# Side-chain replacements in a nanobody against a DUF4325 protein

The target is a DUF4325 domain-containing protein from unclassified Elusimicrobiota.

Target sequence: MTSSDGIKTQLKIKDLCGRSTVTRQDGKKVYRVIIKHWDKVDRIEVDFGNLTIASVSFLDEAVGQLALRYTRNEFASKIKLCRITHRDKRLLNDIITSRYRQRRKKNRI

Starting nanobody, numbered sequentially along the chain: QVQLVESGGGSVQAGGSLRLSCAASGSLFFINVMGWFRQAPGKEREGVAALDRFSGNTYYADSVKGRFTVSLDNAKNTVYLQMNSLKPEDTALYYCAAALSPTRSPLSPKEYNYWGQGTQVTVSA

Structure prediction before any mutation:
């Protein structure tokens, strides 16, 4: 079990994307950065601070798609969502639950 | 969307026991902390007990420690509150609540995203 003193990286979405109203393509960029760091660090802190709009399409592309690639336990141990609003967290909860259901369906082969 | 349905409330004499249940359904992926809250007439809603589904850690208000036990059946997505040695001051409307992330303040109502409609517990002297 890795201690809480592991290597961490912070991904500030606004800084990465350069805007406060983030697009679907910005979501894809966030996803790619998360994947790039996944095996290099113990924790990725995804920071939603200073964003104006976190649409369903952005949330799904940035974070929701991780459900198709990683298990719930892997996600929980690796990802920390920082400064996300309750409203956006509720949207993401619906999105990522749907993506895990999709993944389970594929894995039954 | 998340639905929380409480059951198990009722009337009991002081010293008695009750077991509350809260069945959760819907989009449960991020549901990390489930908590029990209560509100007596004329008082503010207060945290009673909570359980972090990932770590298994439990939390209790000082007023109920040693008398109440929170537990979880993951297969049924149901959290329970076993209430023993009940006192008249435990009389309240009891609510189940669910939070989408871990919290340092699991007994604070503001940390919770979803709420049930409540079940009444009445303890007679």
């Amino acid at each position: 079990m890795t201690s809480s003193d592991g290597i961490k990286t912070q991904l500030k979405i606004k800084d990465l994307c350069g805007r406060s109203t983030v697009t679907r393509q910005d979501g894809k960029k966030v996803y790619r950065v998360i994947i790039k760091h996944w095996d290099k660090v113990d924790r990725i802190e995804v920071d939603f601070g200073n964003l104006t709009i976190a649409s369903v399409s952005f949330l799904d592309e940035a974070v929701g798609q991780l459900a198709l690639r990683y298990t719930r336990n892997e996600f929980a141990s690796k990802i920390k969502l920082c400064r996300i609003t309750h409203r956006d967290k509720r949207l993401l909860n619906d999105i990522i639950t749907s993506r895990y259901r999709q993944r389970r369906k594929k894995n039954r082969i | 969307q998340v639905q929380l349905v409480e059951s198990g409330g009722g009337s009991v004499q002081a010293g008695g026991s009750l077991r509350l249940s809260c069945a959760a359904s819907g989009s449960l992926f991020f549901i990390n902390v489930m908590g029990w809250f209560r509100q007596a007439p004329g008082k503010e809603r207060e945290g009673v007990a909570a359980l972090d589904r990932f770590s298994g850690n439990t939390y209790y208000a000082d007023s109920v420690k040693g008398r109440f036990t929170v537990s979880l059946d993951n297969a049924k997505n149901t959290v329970y509150l076993q209430m023993n040695s009940l006192k008249p001051e435990d009389t309240a409307l009891y609510y189940c609540a669910a939070a989408l992330s871990p919290t340092r303040s699991p007994l604070s109502p503001k940390e919770y995203n979803y709420w049930g409609q409540g079940t009444q517990v009445t303890v007679s002297a």

All structures here are computed, and every verdict on binding comes from a predicted interface rather than a measurement.

## F to L at position 29

The starting nanobody is the first reference. Its F29, in CDR1, rests against the target's R72, F75, I96, T97 and Y100, with backbone hydrogen bonds to R72 and T97. Does predicted binding go up, go down or stay flat after F to L at position 29?

It goes down, and the reference stays. The mutant cannot be placed reliably on the target, so its contacts are unknown. Leucine is smaller than phenylalanine and may cover too little of this largely nonpolar patch in the starting arrangement.

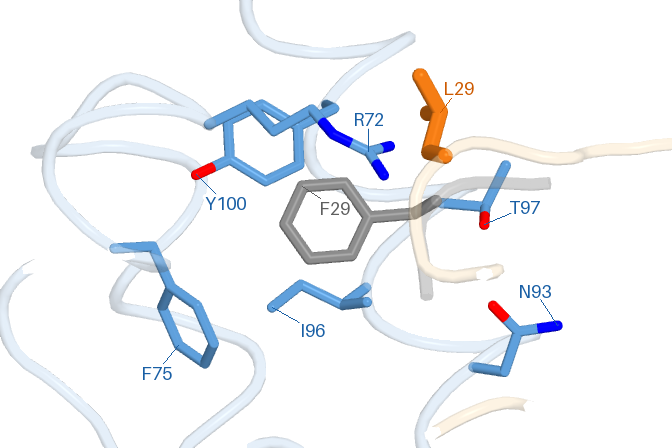
F to L at position 29, laid onto the reference pose, with the old side chain gray, the new one orange, and target residues R72, F75, N93, I96, T97 and Y100 blue. Here and below, any dashes link polar atoms that lie close in one sampled model; the text goes by what most predictions agree on, which may be fewer bonds.

## S to F at position 101

The binder's S101, in CDR3, only grazes the target's K89. What happens to modelled binding with S to F at position 101?

It likely goes up, and this mutant becomes the reference. The new ring lies against the target's I84, H86 and K89. It probably buries surface that serine is too small to reach, including the hydrocarbon stretch of the lysine side chain.

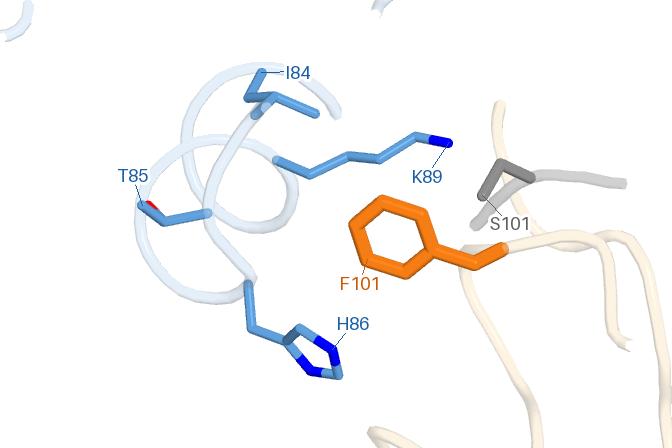
S to F at position 101, beside target residues I84, T85, H86 and K89.

## F to L at position 29, with F101 present

In the new reference, the binder's F29 touches the target's R72, F75, I96 and Y100, and its backbone hydrogen-bonds to R72 and N93. Is F to L at position 29 neutral for predicted binding in this setting?

No, it is beneficial, and the reference now carries both L29 and F101. Leucine keeps the backbone bond to R72 and the packing with R72 and Y100. The binder's F30 gains contact with those same two target residues, and its N32 forms a hydrogen bond to R72. Meanwhile, the binder's G26 loses its backbone bond to the target's R101, and S27 and F30 stop packing against the target's D94 and L92, respectively.

CDR1 appears to settle around R72. Since the same replacement hurts the starting design, its benefit seems to depend on having F101 in CDR3.

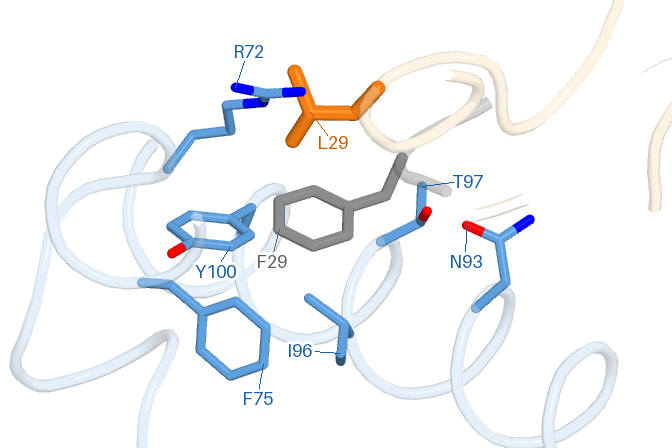
F to L at position 29, beside target residues R72, F75, N93, I96, T97 and Y100.

## Y to L at position 112

The binder's Y112, in CDR3, makes only glancing contact with the target's H86. After Y to L at position 112, is computed binding up, down or flat?

It is sharply down, so tyrosine stays. No dependable arrangement of the complex emerges. Such a light contact does not explain the size of the loss, though the ring may help hold CDR3 in shape.

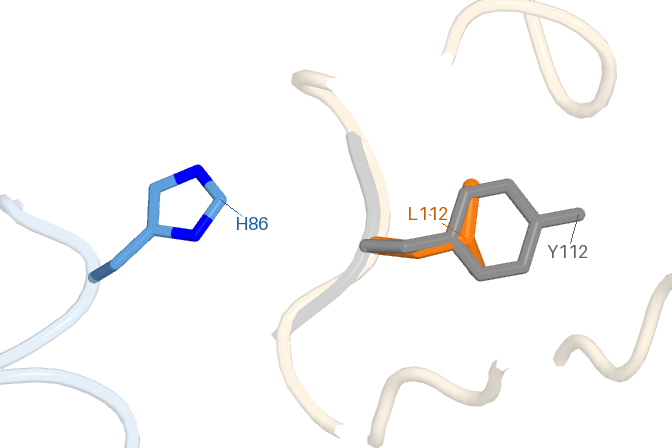
Y to L at position 112, laid onto the reference pose near the target's H86.

## N to E at position 113

The binder's N113, also in CDR3, hydrogen-bonds to the target's H86 and, through its backbone, to R90. What does N to E at position 113 do to predicted binding?

It likely stays put, and the reference is unchanged. Glutamate keeps both bonds, adds a salt bridge to the target's K89, and leans against H86, K89 and R90. A negative charge suits these basic neighbours, but the cost of ordering a longer side chain and stripping away its water may cancel the gain.

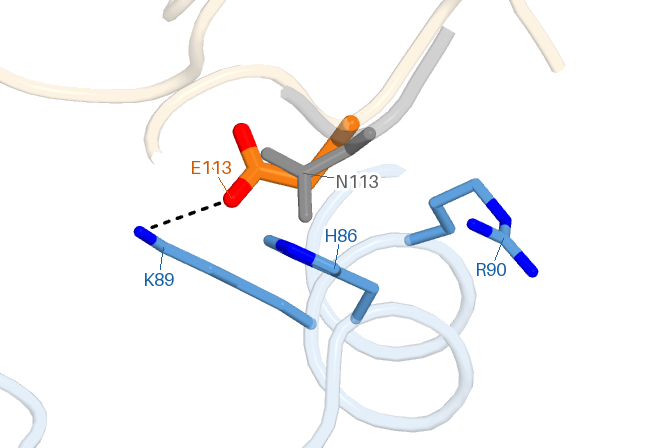
N to E at position 113, beside target residues H86, K89 and R90.

## F to V at position 101

In the current reference, the binder's F101 has shifted to sit against the target's F75, L81 and K89. Is F to V at position 101 a neutral change as far as modelled binding goes?

No, it is strongly detrimental, and phenylalanine is kept. The mutant's position on the target is uncertain. Valine is hydrophobic but short, and it probably cannot span the patch that the ring covers.

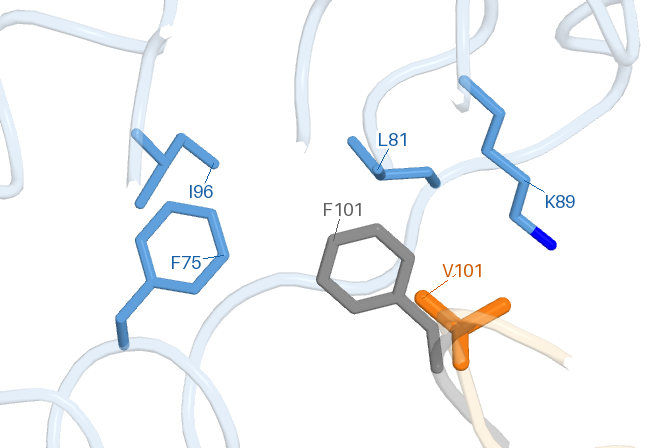
F to V at position 101, laid onto the reference pose near target residues F75, L81, K89 and I96.

## N to D at position 113

The reference still has N113, with its hydrogen bond to the target's H86 and its backbone bond to R90. Up, down or flat: where does N to D at position 113 take predicted binding?

It goes up, and D113 joins L29 and F101 in the reference. Aspartate preserves both bonds and forms a salt bridge with the target's K89. Glutamate makes that bridge too without a clear gain, so charge alone is not the explanation. Aspartate may do better because it supplies the charge while keeping nearly the size and shape of asparagine.

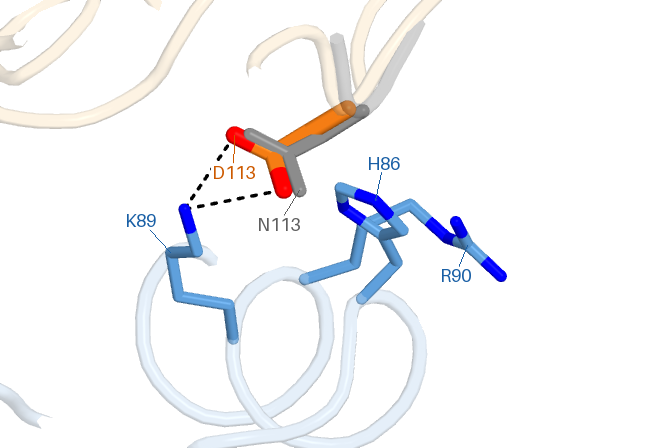
N to D at position 113, beside target residues H86, K89 and R90.

## K to S at position 110

The binder's K110, in CDR3, makes a backbone hydrogen bond to the target's H86. What happens to computed binding in the mutant with K to S at position 110?

It likely stays about the same, and the reference keeps lysine. Serine makes the same backbone bond, which suggests that the long, charged side chain contributes little to the interface.

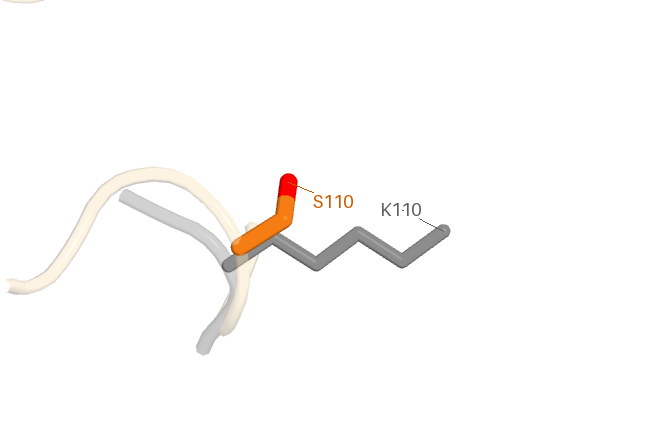
K to S at position 110, with no target residue close enough to be drawn.

## L to H at position 29

The binder's L29 nestles against the target's R72 and Y100, with a backbone hydrogen bond to R72. Is L to H at position 29 neutral for predicted binding?

No, it is detrimental, and leucine remains. Histidine retains the backbone bond but loses the packing against both residues. Its polar ring is probably a poorer partner than leucine for the tyrosine ring and the hydrocarbon part of the arginine.

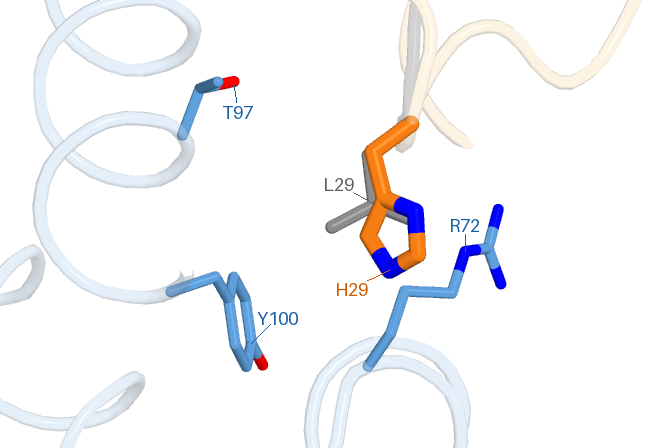
L to H at position 29, beside target residues R72, T97 and Y100.

## L to F at position 29

Starting again from L29 and its contacts with the target's R72 and Y100, this mutant restores the original residue. Does modelled binding rise, fall or hold after L to F at position 29?

It falls a long way, so the reference stands. Phenylalanine touches the same target residues and keeps the backbone bond to R72, so the contacts do not explain the drop. The result does agree with the earlier comparison: when the binder has F101, leucine is favored here.

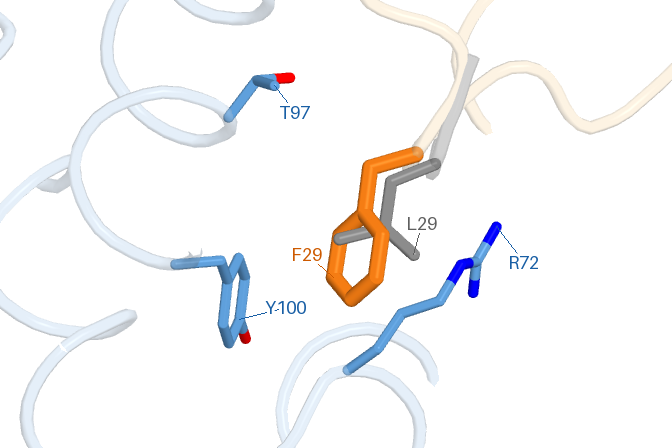
L to F at position 29, beside target residues R72, T97 and Y100.

## Y to V at position 114

The binder's Y114, in CDR3, lies against the target's R90 and hydrogen-bonds to N93. What happens to predicted binding with Y to V at position 114?

It likely drops steeply, and tyrosine is retained. The prediction offers no trustworthy placement for the mutant. Valine has neither a flat ring to lay against arginine nor a hydroxyl for hydrogen bonding, and either loss could matter.

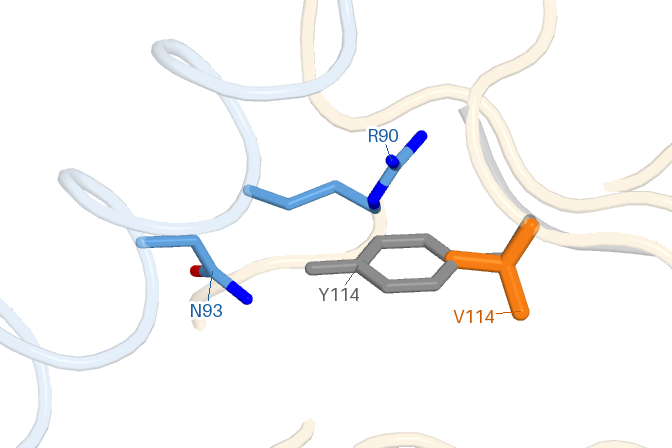
Y to V at position 114, laid onto the reference pose near target residues R90 and N93.

## V to T at position 33

The binder's V33, in CDR1, has no consistent contact with the target. Is V to T at position 33 neutral as far as computed binding goes?

Yes, it is essentially neutral, and the reference keeps valine. Threonine makes no lasting contact either. Its similar branched shape probably leaves the loop much as it is.

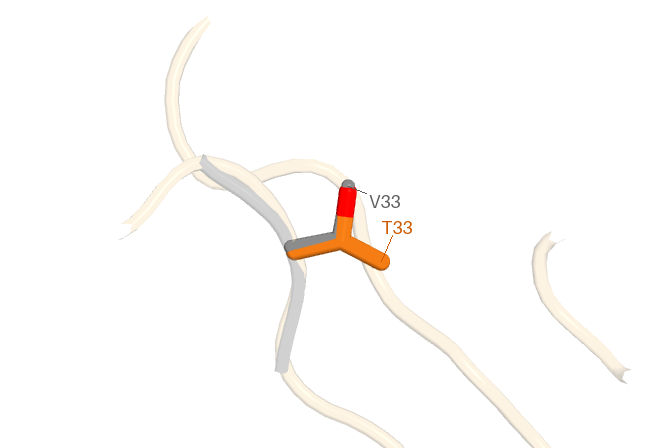
V to T at position 33, with no target residue close enough to be drawn.

## L to F at position 100

The binder's L100, in CDR3, sits against the target's K89 and N93. Is predicted binding up, down or flat after L to F at position 100?

It is far down, and the replacement is dropped. The ring keeps those contacts and also reaches the target's L81 and L92, but the binder's neighbouring F101 loses its contact with K89. Adjacent rings may compete for the same space, so touching more of the target need not improve the fit.

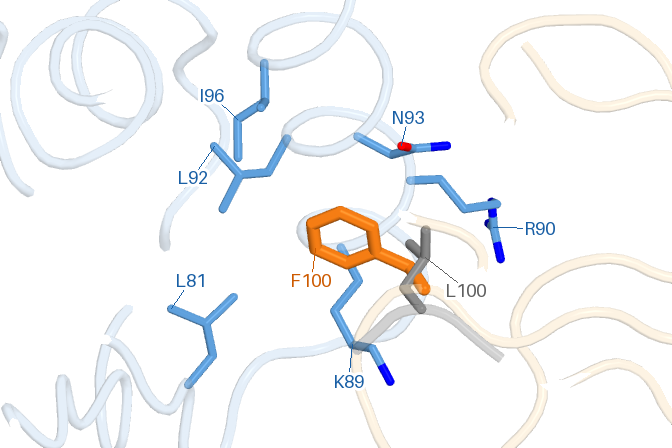
L to F at position 100, beside target residues L81, K89, R90, L92, N93 and I96.

## Y to R at position 114

The reference's Y114 still rests on the target's R90 and hydrogen-bonds to N93. How does modelled binding respond to Y to R at position 114?

It likely declines heavily, leaving the reference as it is. The complex has no well-supported arrangement. Arginine is long and can donate hydrogen bonds, but it would bring a positive charge close to the target's R90. Together with the valine result, this suggests a need for tyrosine's ring, its hydroxyl or both.

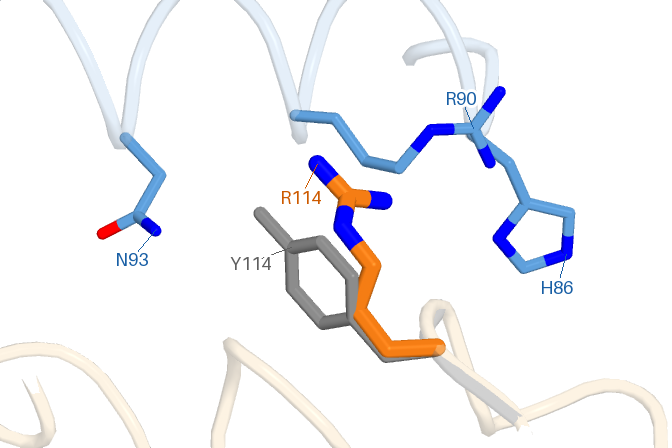
Y to R at position 114, laid onto the reference pose near target residues H86, R90 and N93.

## L to V at position 100

The binder's L100 is in contact with the target's K89 and N93, as before. Is L to V at position 100 a neutral change for predicted binding?

Yes, it is roughly neutral, and leucine stays in the reference. Valine still touches N93 and trades the packing against K89 for a backbone hydrogen bond to it. Elsewhere, the binder's F30 loses contact with the target's Y100. The site seems to accept a smaller aliphatic side chain more readily than a bulky ring.

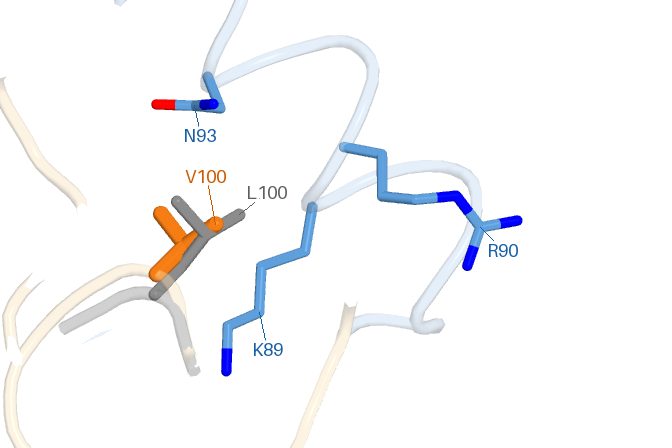
L to V at position 100, beside target residues K89, R90 and N93.

## K to N at position 110

The binder's K110 meets the target through its backbone hydrogen bond to H86. With K to N at position 110, does computed binding go up, go down or stay flat?

It stays about flat, and the reference is unchanged. Asparagine preserves the bond, as serine does, again suggesting that the main chain does the work here.

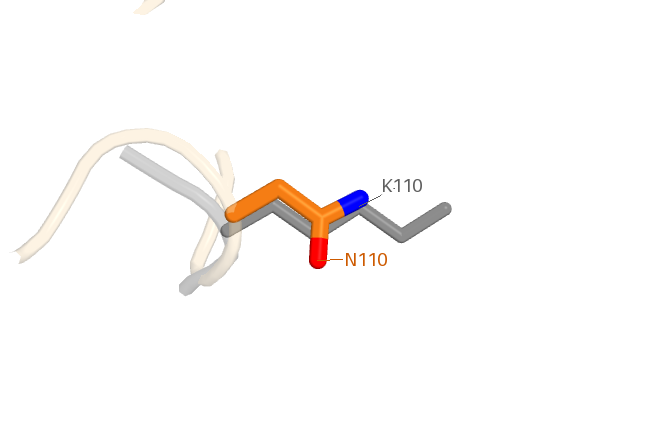
K to N at position 110, with no target residue close enough to be drawn.

## F to L at position 101

The binder's F101 covers the target's F75, L81 and K89. What happens to predicted binding in the mutant with F to L at position 101?

It likely goes down sharply, and phenylalanine stays. The mutant's docking is too uncertain to assign contacts. Leucine is larger than valine yet also falls far short, so the site probably needs the reach and flat face of a ring as well as hydrophobicity.

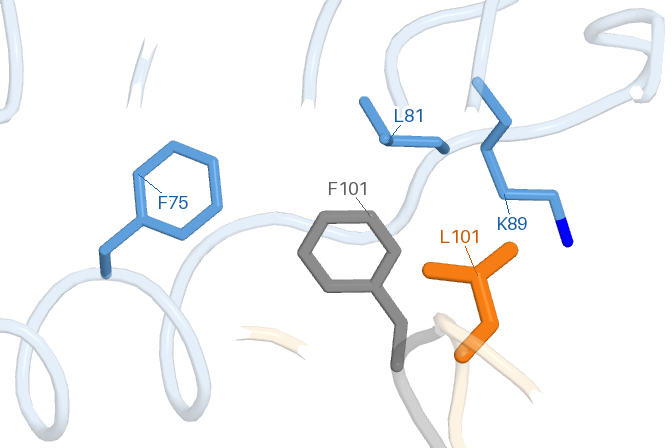
F to L at position 101, laid onto the reference pose near target residues F75, L81 and K89.

## The best design

The best design carries S to F at position 101, F to L at position 29 and N to D at position 113. Its predicted binding is far better than that of the starting nanobody, although the modelled interface is only moderately certain.

Final sequence: QVQLVESGGGSVQAGGSLRLSCAASGSLLFINVMGWFRQAPGKEREGVAALDRFSGNTYYADSVKGRFTVSLDNAKNTVYLQMNSLKPEDTALYYCAAALFPTRSPLSPKEYDYWGQGTQVTVSA

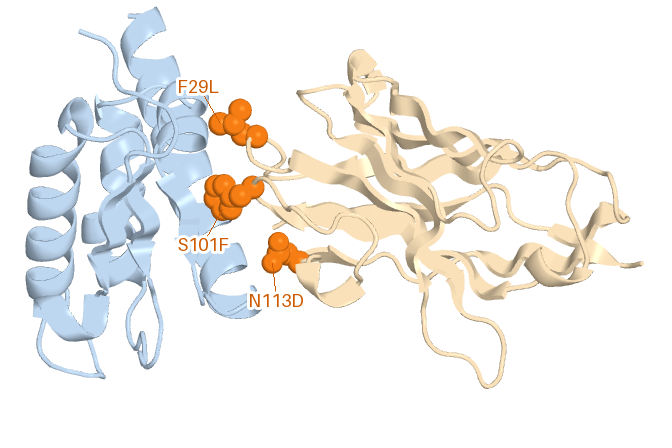
The whole final complex, with the target pale blue, the binder pale orange, and the side chains that differ from the start as orange spheres.

## What this target wants from a binder

The predictions favor nonpolar side chains over a mostly helical surface, with polar contacts alongside. In CDR3, they favor phenylalanine at position 101 against the target's F75, L81 and K89, next to a modest aliphatic residue, leucine or valine, at position 100. They also favor the short acid aspartate at 113, between the target's H86 and K89, and tyrosine at 114, against R90 and N93.

In CDR1, leucine is preferred at position 29, against the target's R72 and Y100, when F101 is present. The binder's F30 covers the target's R72, F75, I96 and Y100, while its N32 and F54 also engage R72, but these three binder residues are untested by replacement.

The predictions argue against valine or leucine at binder position 101, phenylalanine at 100, valine or arginine at 114, and histidine or phenylalanine at 29 in the final setting. They also disfavor leucine in place of Y112, however little that tyrosine touches the target. There is more freedom at position 110, which accepts serine or asparagine, and at 33, which accepts threonine.